Designing a nanobody against a molybdate transport system regulatory protein

This site on the molybdate transport system regulatory protein from Pseudomonadota poses a problem of mixed chemistry. Its largely helical surface sets aromatic rings beside charged and polar groups, so a binder must cover nonpolar patches without stranding groups that would rather be in water. The structures and binding outcomes here all come from computation, not measurement.

Target sequence: MDEEDDSAAKIAEAFPVLKVRVAFAPGIFIGPGKAALLAAIDETGSIRAAGARFAMSYRRAWTLVSELNAMFDEPLVSAGAGGRGGGGAKLTETGRFVMERFRSIEAAARAAAADDVERLTGRLKRESPP

Starting nanobody (VHH): EVQLQESGGGLVQAGGSLRLSCAASGSIGIIFLMGWYRQAPGKQREVVAVIDRSGLTDYVDSVKGRFTISRDNAKNTVYLQMNSLKPEDTAVYYCNVAPRSRGTSEEWGKGTLVTVSS

In silico complex, binder last:
Amino acid sequence: MDEEDDSAAKIAEAFPVLKVRVAFAPGIFIGPGKAALLAAIDETGSIRAAGARFAMSYRRAWTLVSELNAMFDEPLVSAGAGGRGGGGAKLTETGRFVMERFRSIEAAARAAAADDVERLTGRLKRESPP
Amino acid sequence: EVQLQESGGGLVQAGGSLRLSCAASGSIGIIFLMGWYRQAPGKQREVVAVIDRSGLTDYVDSVKGRFTISRDNAKNTVYLQMNSLKPEDTAVYYCNVAPRSRGTSEEWGKGTLVTVSS
């Protein structure tokens, strides 16, 4: 995962697309990829399964979770009911809060930028780039 | 770069215990994830246990209840306490650390051999 593309996930998207990243300090930021990973953990109950949705190795997914767990005043992901004495995962209250606040930031940015994005779209070359 | 030194392997009888350790040194930033992996002859390397900086852990099913991973953040050292060892646990054990998530290669140690006799 490259830091200039905070994306933990490769997501197929309809264009035009607006991507937002919030940087709190050098090397400390959250963007659509980390938010998507949190959402996938919430849905699957498993860091391994969440990473697999985005073709991440097990180690990469766990490294990103470890970064997220060090980023705020409380961990974002904790042990869930995995049924086998561990291995499952869930969002903490703080994890859900962070995910929801980021989604709210994205929505606000998308709404505020919609007219400008439309104006830029109207100036694109008639023929799509190769 | 980060240098990794595993120790604690050896020959032990089934039912016995071993404690592995792995110290990371060199150009060390924050290490977010530490882990133990193993590779038995003729098999692929598999995860044994991982531990993040906050203490969140995961284990492969075959070692749950028998192995315990821990870390000392001040010493950049990860440990694996292996109890109730079985011949199936025979493998070369590798430690691995993940400093930052950005684009550096994974860092692996040279491994330490664990042999469990029946």

Residues are numbered sequentially along each chain, without an antibody numbering scheme. A script chooses the edits, always in the binder, and applies them to the best design so far, the incumbent.

The first design makes Leu56Trp in CDR2, where the leucine rests against the target's Trp62, Ser78 and Ala79. The edit is predicted to destabilize the complex, and the starting sequence remains the incumbent. No reliable pose emerges, but an indole may be too bulky for the space between helix and strand.

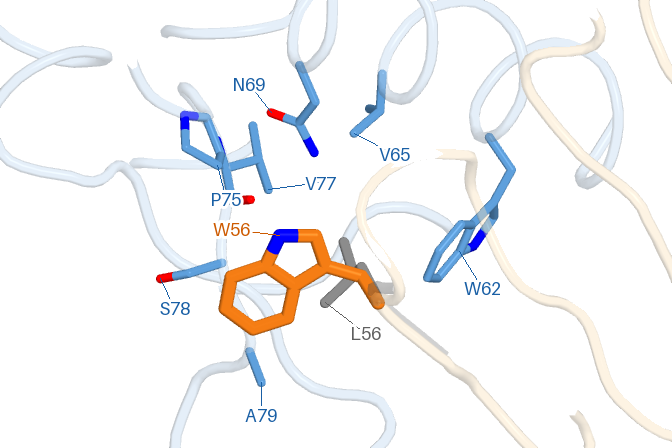
Leu56Trp, laid onto the earlier pose near target Trp62, Ser78 and Ala79, with the old side chain gray, the new one orange and target residues blue. Dashes in these pictures mark polar contacts in a single prediction; the text counts only contacts that most of the models share.

Arg53Ser replaces a CDR2 arginine that has no lasting contact with the target. Predicted binding moves upward, and this design becomes the incumbent. The serine only grazes target Ala70. Elsewhere, the binder's Leu56 reaches target Val77, while its Ser101 lets go of target Glu67. The contacts offer no clear explanation, though shedding an unpartnered charge at the edge of the interface may help.

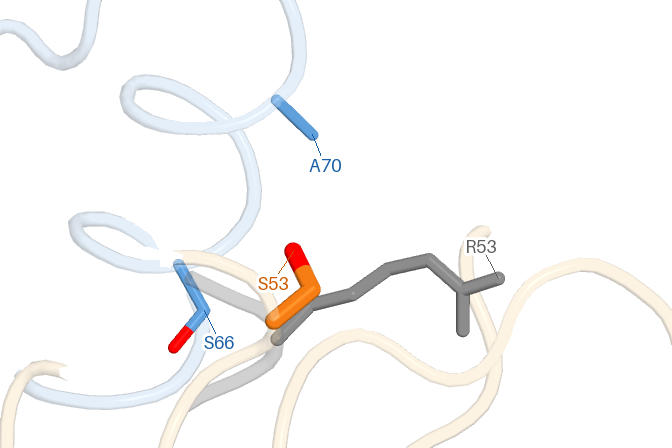
Arg53Ser with target Ser66 and Ala70.

Ala98Gln changes a CDR3 alanine that sits against target Thr63. With this edit, the complex is expected to be far less stable, and the alanine stays. The variant cannot be placed with confidence. One possibility is that the amide finds no hydrogen-bond partner to repay its loss of water.

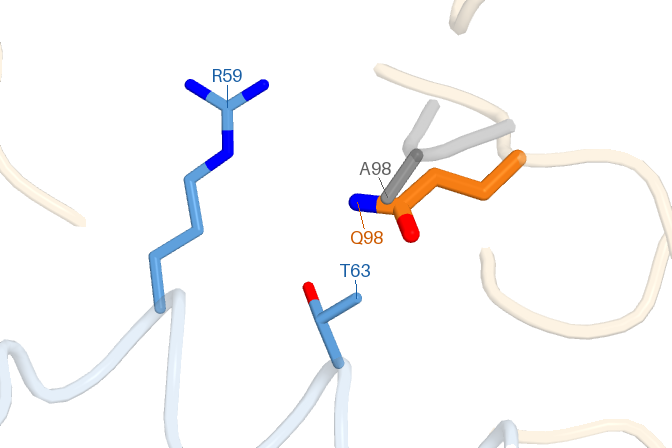
Ala98Gln with target Arg59 and Thr63.

The next design combines Leu33Gln, Thr57Val and Arg102Asp. In CDR1, Leu33 leans on target Trp62; Thr57 in CDR2 just brushes that ring, and Arg102 in CDR3 has no regular partner. Following these edits, the binder is predicted to bind more weakly, so none is kept. The pose is uncertain. A polar amide could be a poor substitute for leucine against tryptophan, but the edits cannot be separated.

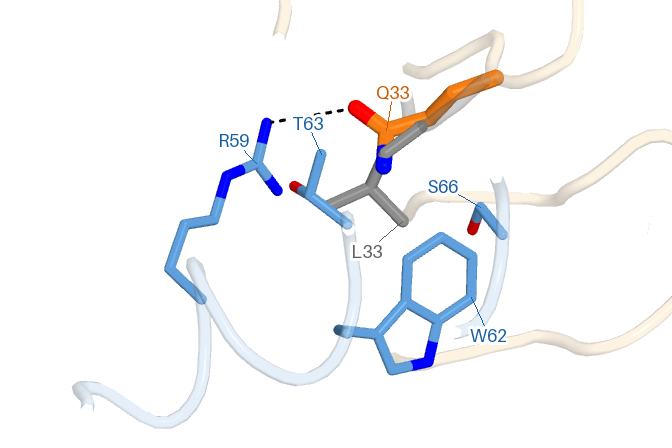
Leu33Gln with target Arg59, Trp62, Thr63 and Ser66.

Leu56Asn, Asp58Glu and Thr104Gly come together. Leu56 now lies against target Trp62, Val77, Ser78 and Ala79. The binder's Asp58, also in CDR2, hydrogen-bonds to target Tyr58 and touches Trp62, while Thr104 in CDR3 has no steady contact. In silico, affinity falls far below the incumbent's, and the design is dropped. There is no dependable pose. Making position 56 polar and lengthening the acid at 58 could each disturb the fit around target Trp62.

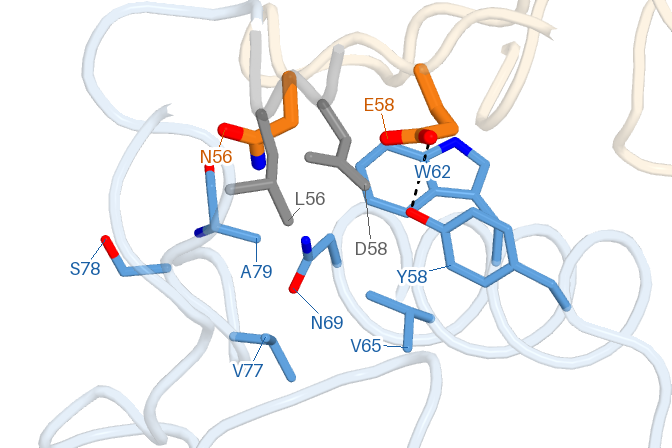
Leu56Asn and Asp58Glu with target Tyr58, Trp62, Val77, Ser78 and Ala79.

Leu33Ile swaps the leucine on target Trp62 for its isomer. The modelled complex is greatly destabilized, and leucine is retained. No convincing pose is found. Since the two residues are equally large and similarly greasy, shape is the likely cause: isoleucine branches next to the backbone, which may misdirect the side chain or strain its surroundings.

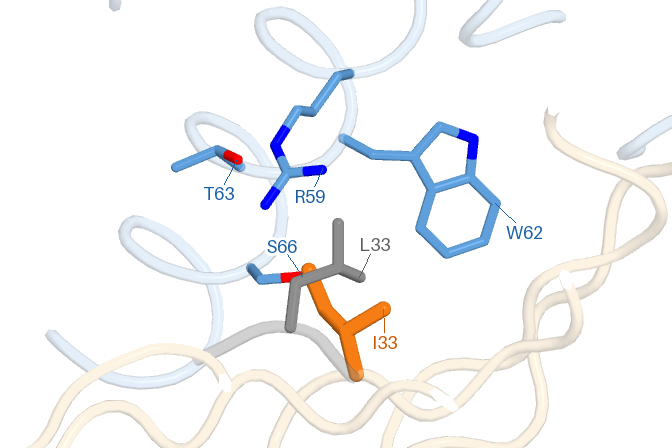
Leu33Ile with target Arg59, Trp62, Thr63 and Ser66.

Ile30Ser and Ala98Lys alter a CDR1 isoleucine with no consistent target contact and the alanine on target Thr63. Computed binding goes down, leaving the incumbent in place. Without a trustworthy pose or a test of either edit alone, the loss cannot be assigned to one of them.

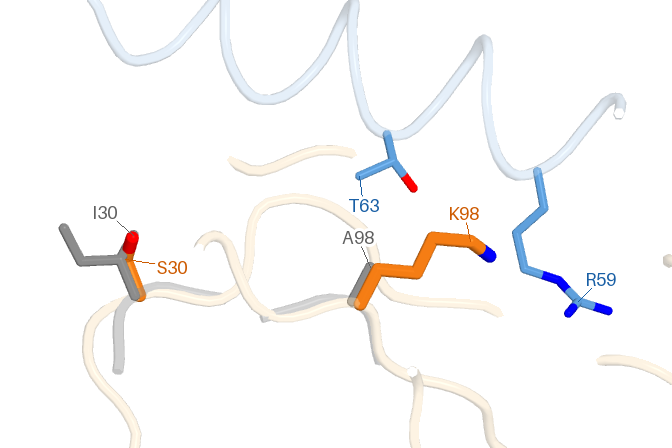
Ala98Lys and Ile30Ser, laid onto the earlier pose, with target Arg59 and Thr63.

Pro99Val replaces a CDR3 proline that makes no steady contact with the target. Once the binder acquires it, the complex is expected to be more stable, and the edit is carried forward. The valine does not engage the target either. However, the binder's Leu33 adds contact with target Ser66 and its Thr104 hydrogen-bonds to target Glu67, while Leu56 loses target Val77. The effect is probably indirect, with removal of the proline ring letting the loop settle differently.

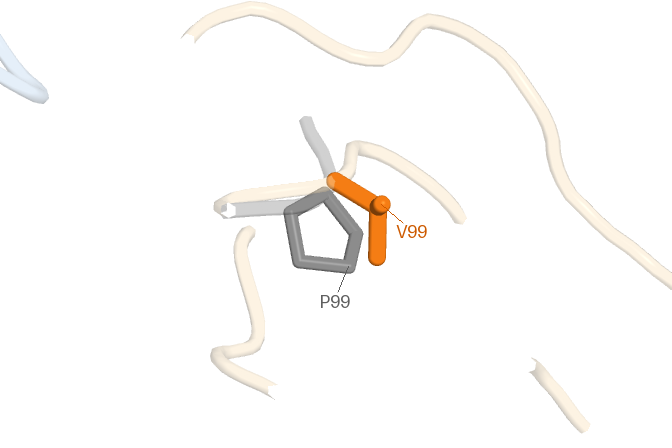
Pro99Val, with no target residue near enough to be drawn.

Thr104Val exchanges the hydroxyl bonded to target Glu67 for a methyl group. This variant is predicted to bind about as strongly as before, and the incumbent keeps its threonine. Valine only skims target Thr63 and Glu67. The hydrogen bond seems to be worth little, perhaps because water serves both partners equally well.

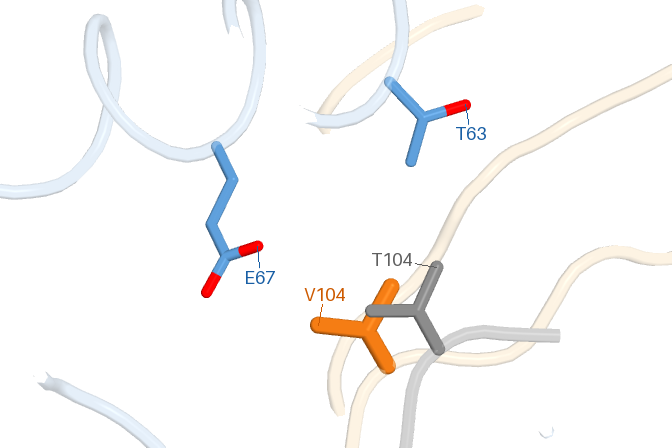
Thr104Val with target Thr63 and Glu67.

Leu56Asp puts a carboxylate in place of the leucine against target Trp62, Ser78 and Ala79. Computed affinity declines sharply relative to the incumbent, and the edit is discarded. The pose is again unresolved, but burying a charge here is probably costly. Together with the tryptophan and asparagine variants, this suggests that the position suits a medium-sized hydrophobic side chain.

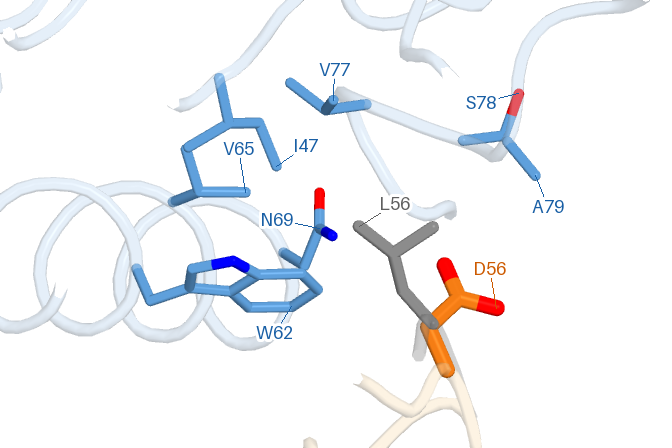
Leu56Asp with target Ile47, Trp62, Val77, Ser78 and Ala79.

Asp58Leu is paired with Asn96Thr. The aspartate hydrogen-bonds to target Tyr58 and contacts Trp62, and the CDR3 asparagine lightly touches target Arg59. The pair is predicted to destabilize the complex severely and is not adopted. Leu58 lies against both target rings but cannot form the hydrogen bond. Thr96 gains one to target Arg59, and the binder's framework Val47 loses target Tyr58. Nonpolar contact may be an inadequate replacement for the carboxylate's bond, although the threonine could share the blame.

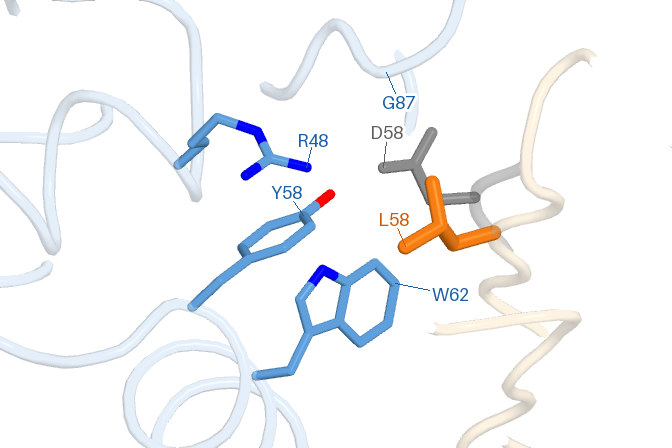
Asp58Leu with target Arg48, Tyr58, Trp62 and Gly87.

Ser53Asp changes the serine that grazes target Ala70. Predicted binding drops steeply, so the serine remains. No pose is credible enough to interpret. As serine also outperformed arginine, this position may disfavor either charge, and an acid beside the binder's own Asp52 could be especially awkward.

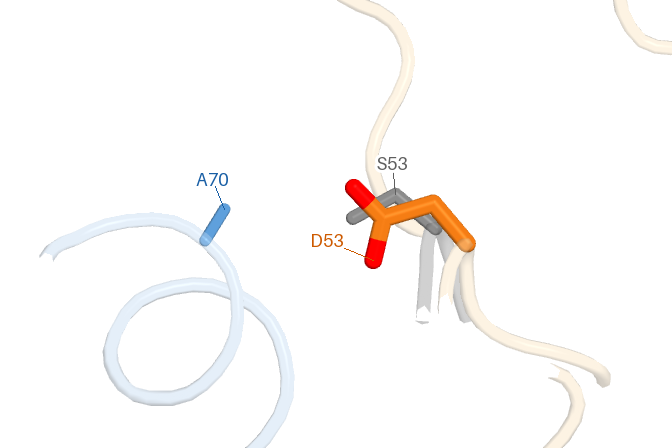
Ser53Asp with target Ala70.

Ile28Thr and Ala98Lys are tried together. The binder's Ile28, in CDR1, has no lasting target contact, and Ala98 still sits on target Thr63. With both edits, the modelled complex is more stable, and this design takes over as incumbent. Thr28 stays clear of the target, while Lys98 keeps the contact with Thr63. The binder's Phe32 loses target Ala70, and its Glu106 no longer packs against target Arg59. These contacts do not explain the gain. Lysine appeared earlier in a losing design, so its companion edit or the presence of Val99 may matter.

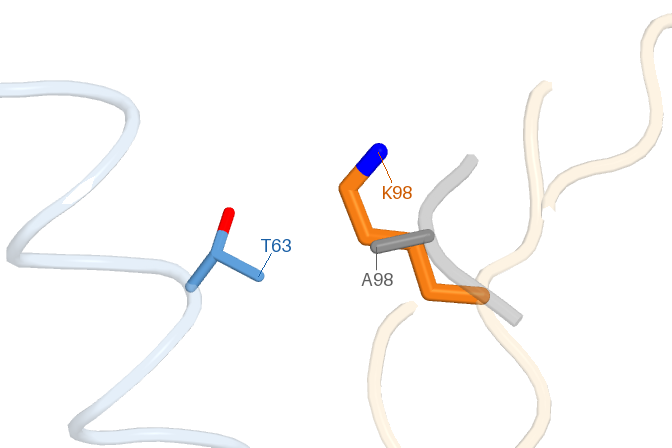
Ala98Lys with target Thr63.

Another design brings Ile30Met, Leu33Tyr and Ser53Tyr. Ile30 now brushes target Ala70, Leu33 rests on target Trp62 and Ser66, and Ser53 lightly touches target Asn69 and Ala70. Following these edits, the binder is predicted to bind more strongly, and all three pass to the new incumbent. Met30 settles against Ala70, Tyr33 keeps both of the leucine's partners, and Tyr53 has no stable contact. The binder's Val47 also meets target Arg59. Methionine's reach and tyrosine's broad face against Trp62 are plausible contributors, but no edit is isolated. Tyrosine, like leucine, avoids branching next to the backbone.

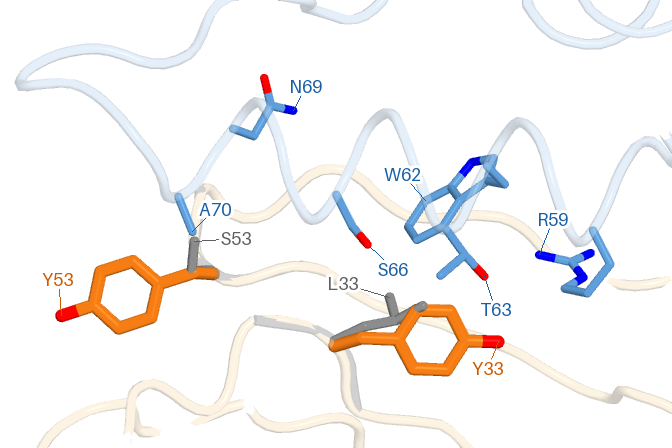
Leu33Tyr and Ser53Tyr with target Trp62, Ser66, Asn69 and Ala70.

Arg102Leu changes a residue whose backbone now hydrogen-bonds to the backbone of target Gly27. In silico, affinity is roughly on par with the incumbent's, and arginine stays. The leucine lies against target Pro26 instead. A small nonpolar contact may offset the lost bond, or neither may matter much.

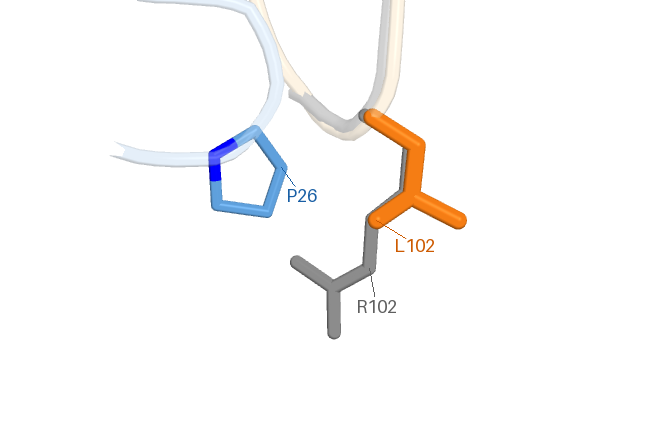
Arg102Leu with target Pro26.

Asp58Glu, Lys98Leu and Arg100Leu are combined. In the incumbent, Asp58 contacts target Tyr58 and Trp62, hydrogen-bonds to the former and forms a salt bridge with target Arg59. Lys98 rests on target Thr63. Arg100, in CDR3, lies along target Gly27 and Ile28 and hydrogen-bonds to the backbone of target Ala70. The edits are predicted to destabilize the complex greatly, and none is retained. Glu58 keeps the hydrogen bond and ring contacts and reaches target Gly86, but loses the salt bridge. Leu98 still touches Thr63, and Leu100 holds only Ile28. Target Arg59 gains a salt bridge with the binder's Glu106 but loses its Val47. The forfeited polar interactions at 58 and 100 are likely causes, in unknown proportion.

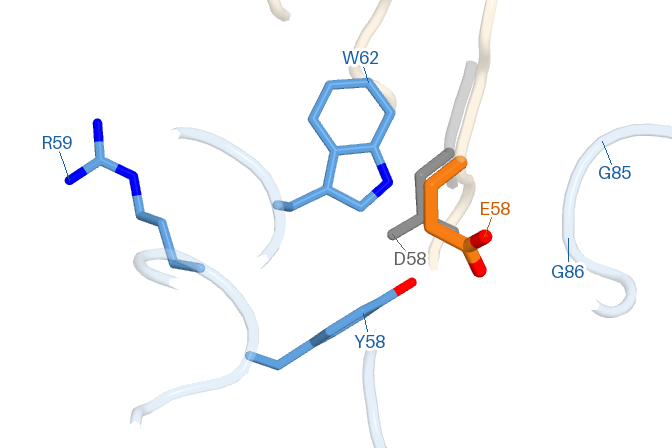
Asp58Glu with target Tyr58, Arg59, Trp62 and Gly86.

Asp52Asn accompanies Thr104Phe. Asp52, in CDR2, sits against target Trp62 and Ser66 and hydrogen-bonds to target Asn69, while Thr104 now barely reaches target Glu67. Computed binding falls a long way, and the incumbent stands. The binder shifts on the target. Phe104 spreads over target Gly27, Ile28, Glu67, Ala70 and Met71 and makes a backbone hydrogen bond with Pro26, while Asn52 bonds to Ser66 instead of Asn69. The binder's Phe32 and Arg100 also gain interactions, but CDR2 loosens: Ser54 leaves target Pro75, Leu56 leaves target Ala79, and Asp58 loses its bond to target Tyr58. The new patch apparently cannot repay those losses, whichever edit drives the shift.

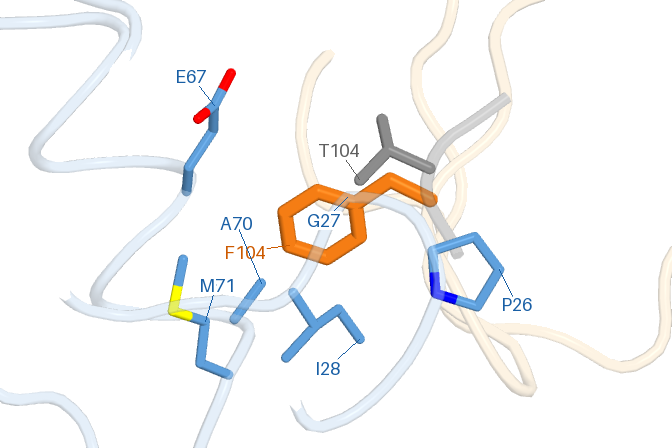
Thr104Phe, with the old binder laid onto the new pose, beside target Pro26, Gly27, Ile28, Glu67, Ala70 and Met71.

Lys98Arg changes the basic side chain resting on target Thr63. The resulting complex is expected to be less stable, so lysine is kept. Arginine maintains the contact and adds a hydrogen bond to Thr63, but brings its charge close to target Arg59, which loses contact with the binder's Val47. Repulsion that lysine avoids probably outweighs the extra bond.

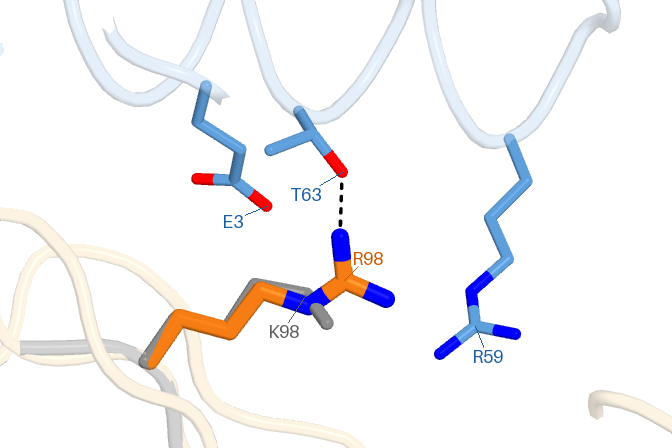
Lys98Arg with target Glu3, Arg59 and Thr63.

The best design overall carries Ile28Thr, Ile30Met, Leu33Tyr, Arg53Tyr (by way of serine), Ala98Lys and Pro99Val. It is predicted to bind far better than the starting nanobody, and its interface is modelled with confidence.

Final sequence: EVQLQESGGGLVQAGGSLRLSCAASGSTGMIFYMGWYRQAPGKQREVVAVIDYSGLTDYVDSVKGRFTISRDNAKNTVYLQMNSLKPEDTAVYYCNVKVRSRGTSEEWGKGTLVTVSS

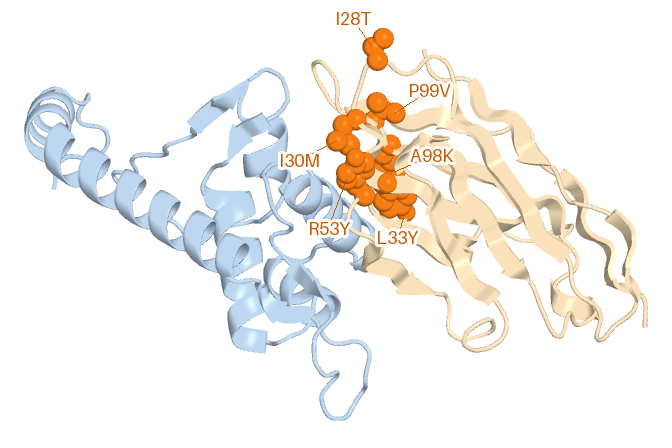
The whole final complex, with the target pale blue, the binder pale orange and side chains that differ from the start shown as orange spheres.

The predictions favor a binder that surrounds target Trp62, using positions 33, 50, 52, 56 and 58. Position 56 appears to need a medium hydrophobe such as leucine, while 33 accepts leucine or tyrosine but not isoleucine. Aspartate is the safest choice at 52, facing target Asn69, and at 58, facing target Tyr58 and Arg59, though replacements were only tried alongside other edits. With the same caveat, the predictions favor methionine at 30 against target Ala70, lysine at 98 against Thr63, and arginine at 100 along Gly27 and Ile28. Valine is preferred to proline at 99, while 102 and 104 allow some latitude. They disfavor charge at 53, tryptophan or polar residues at 56, glutamine or arginine at 98, and new CDR3 contacts that come at the expense of CDR2's hold on the target.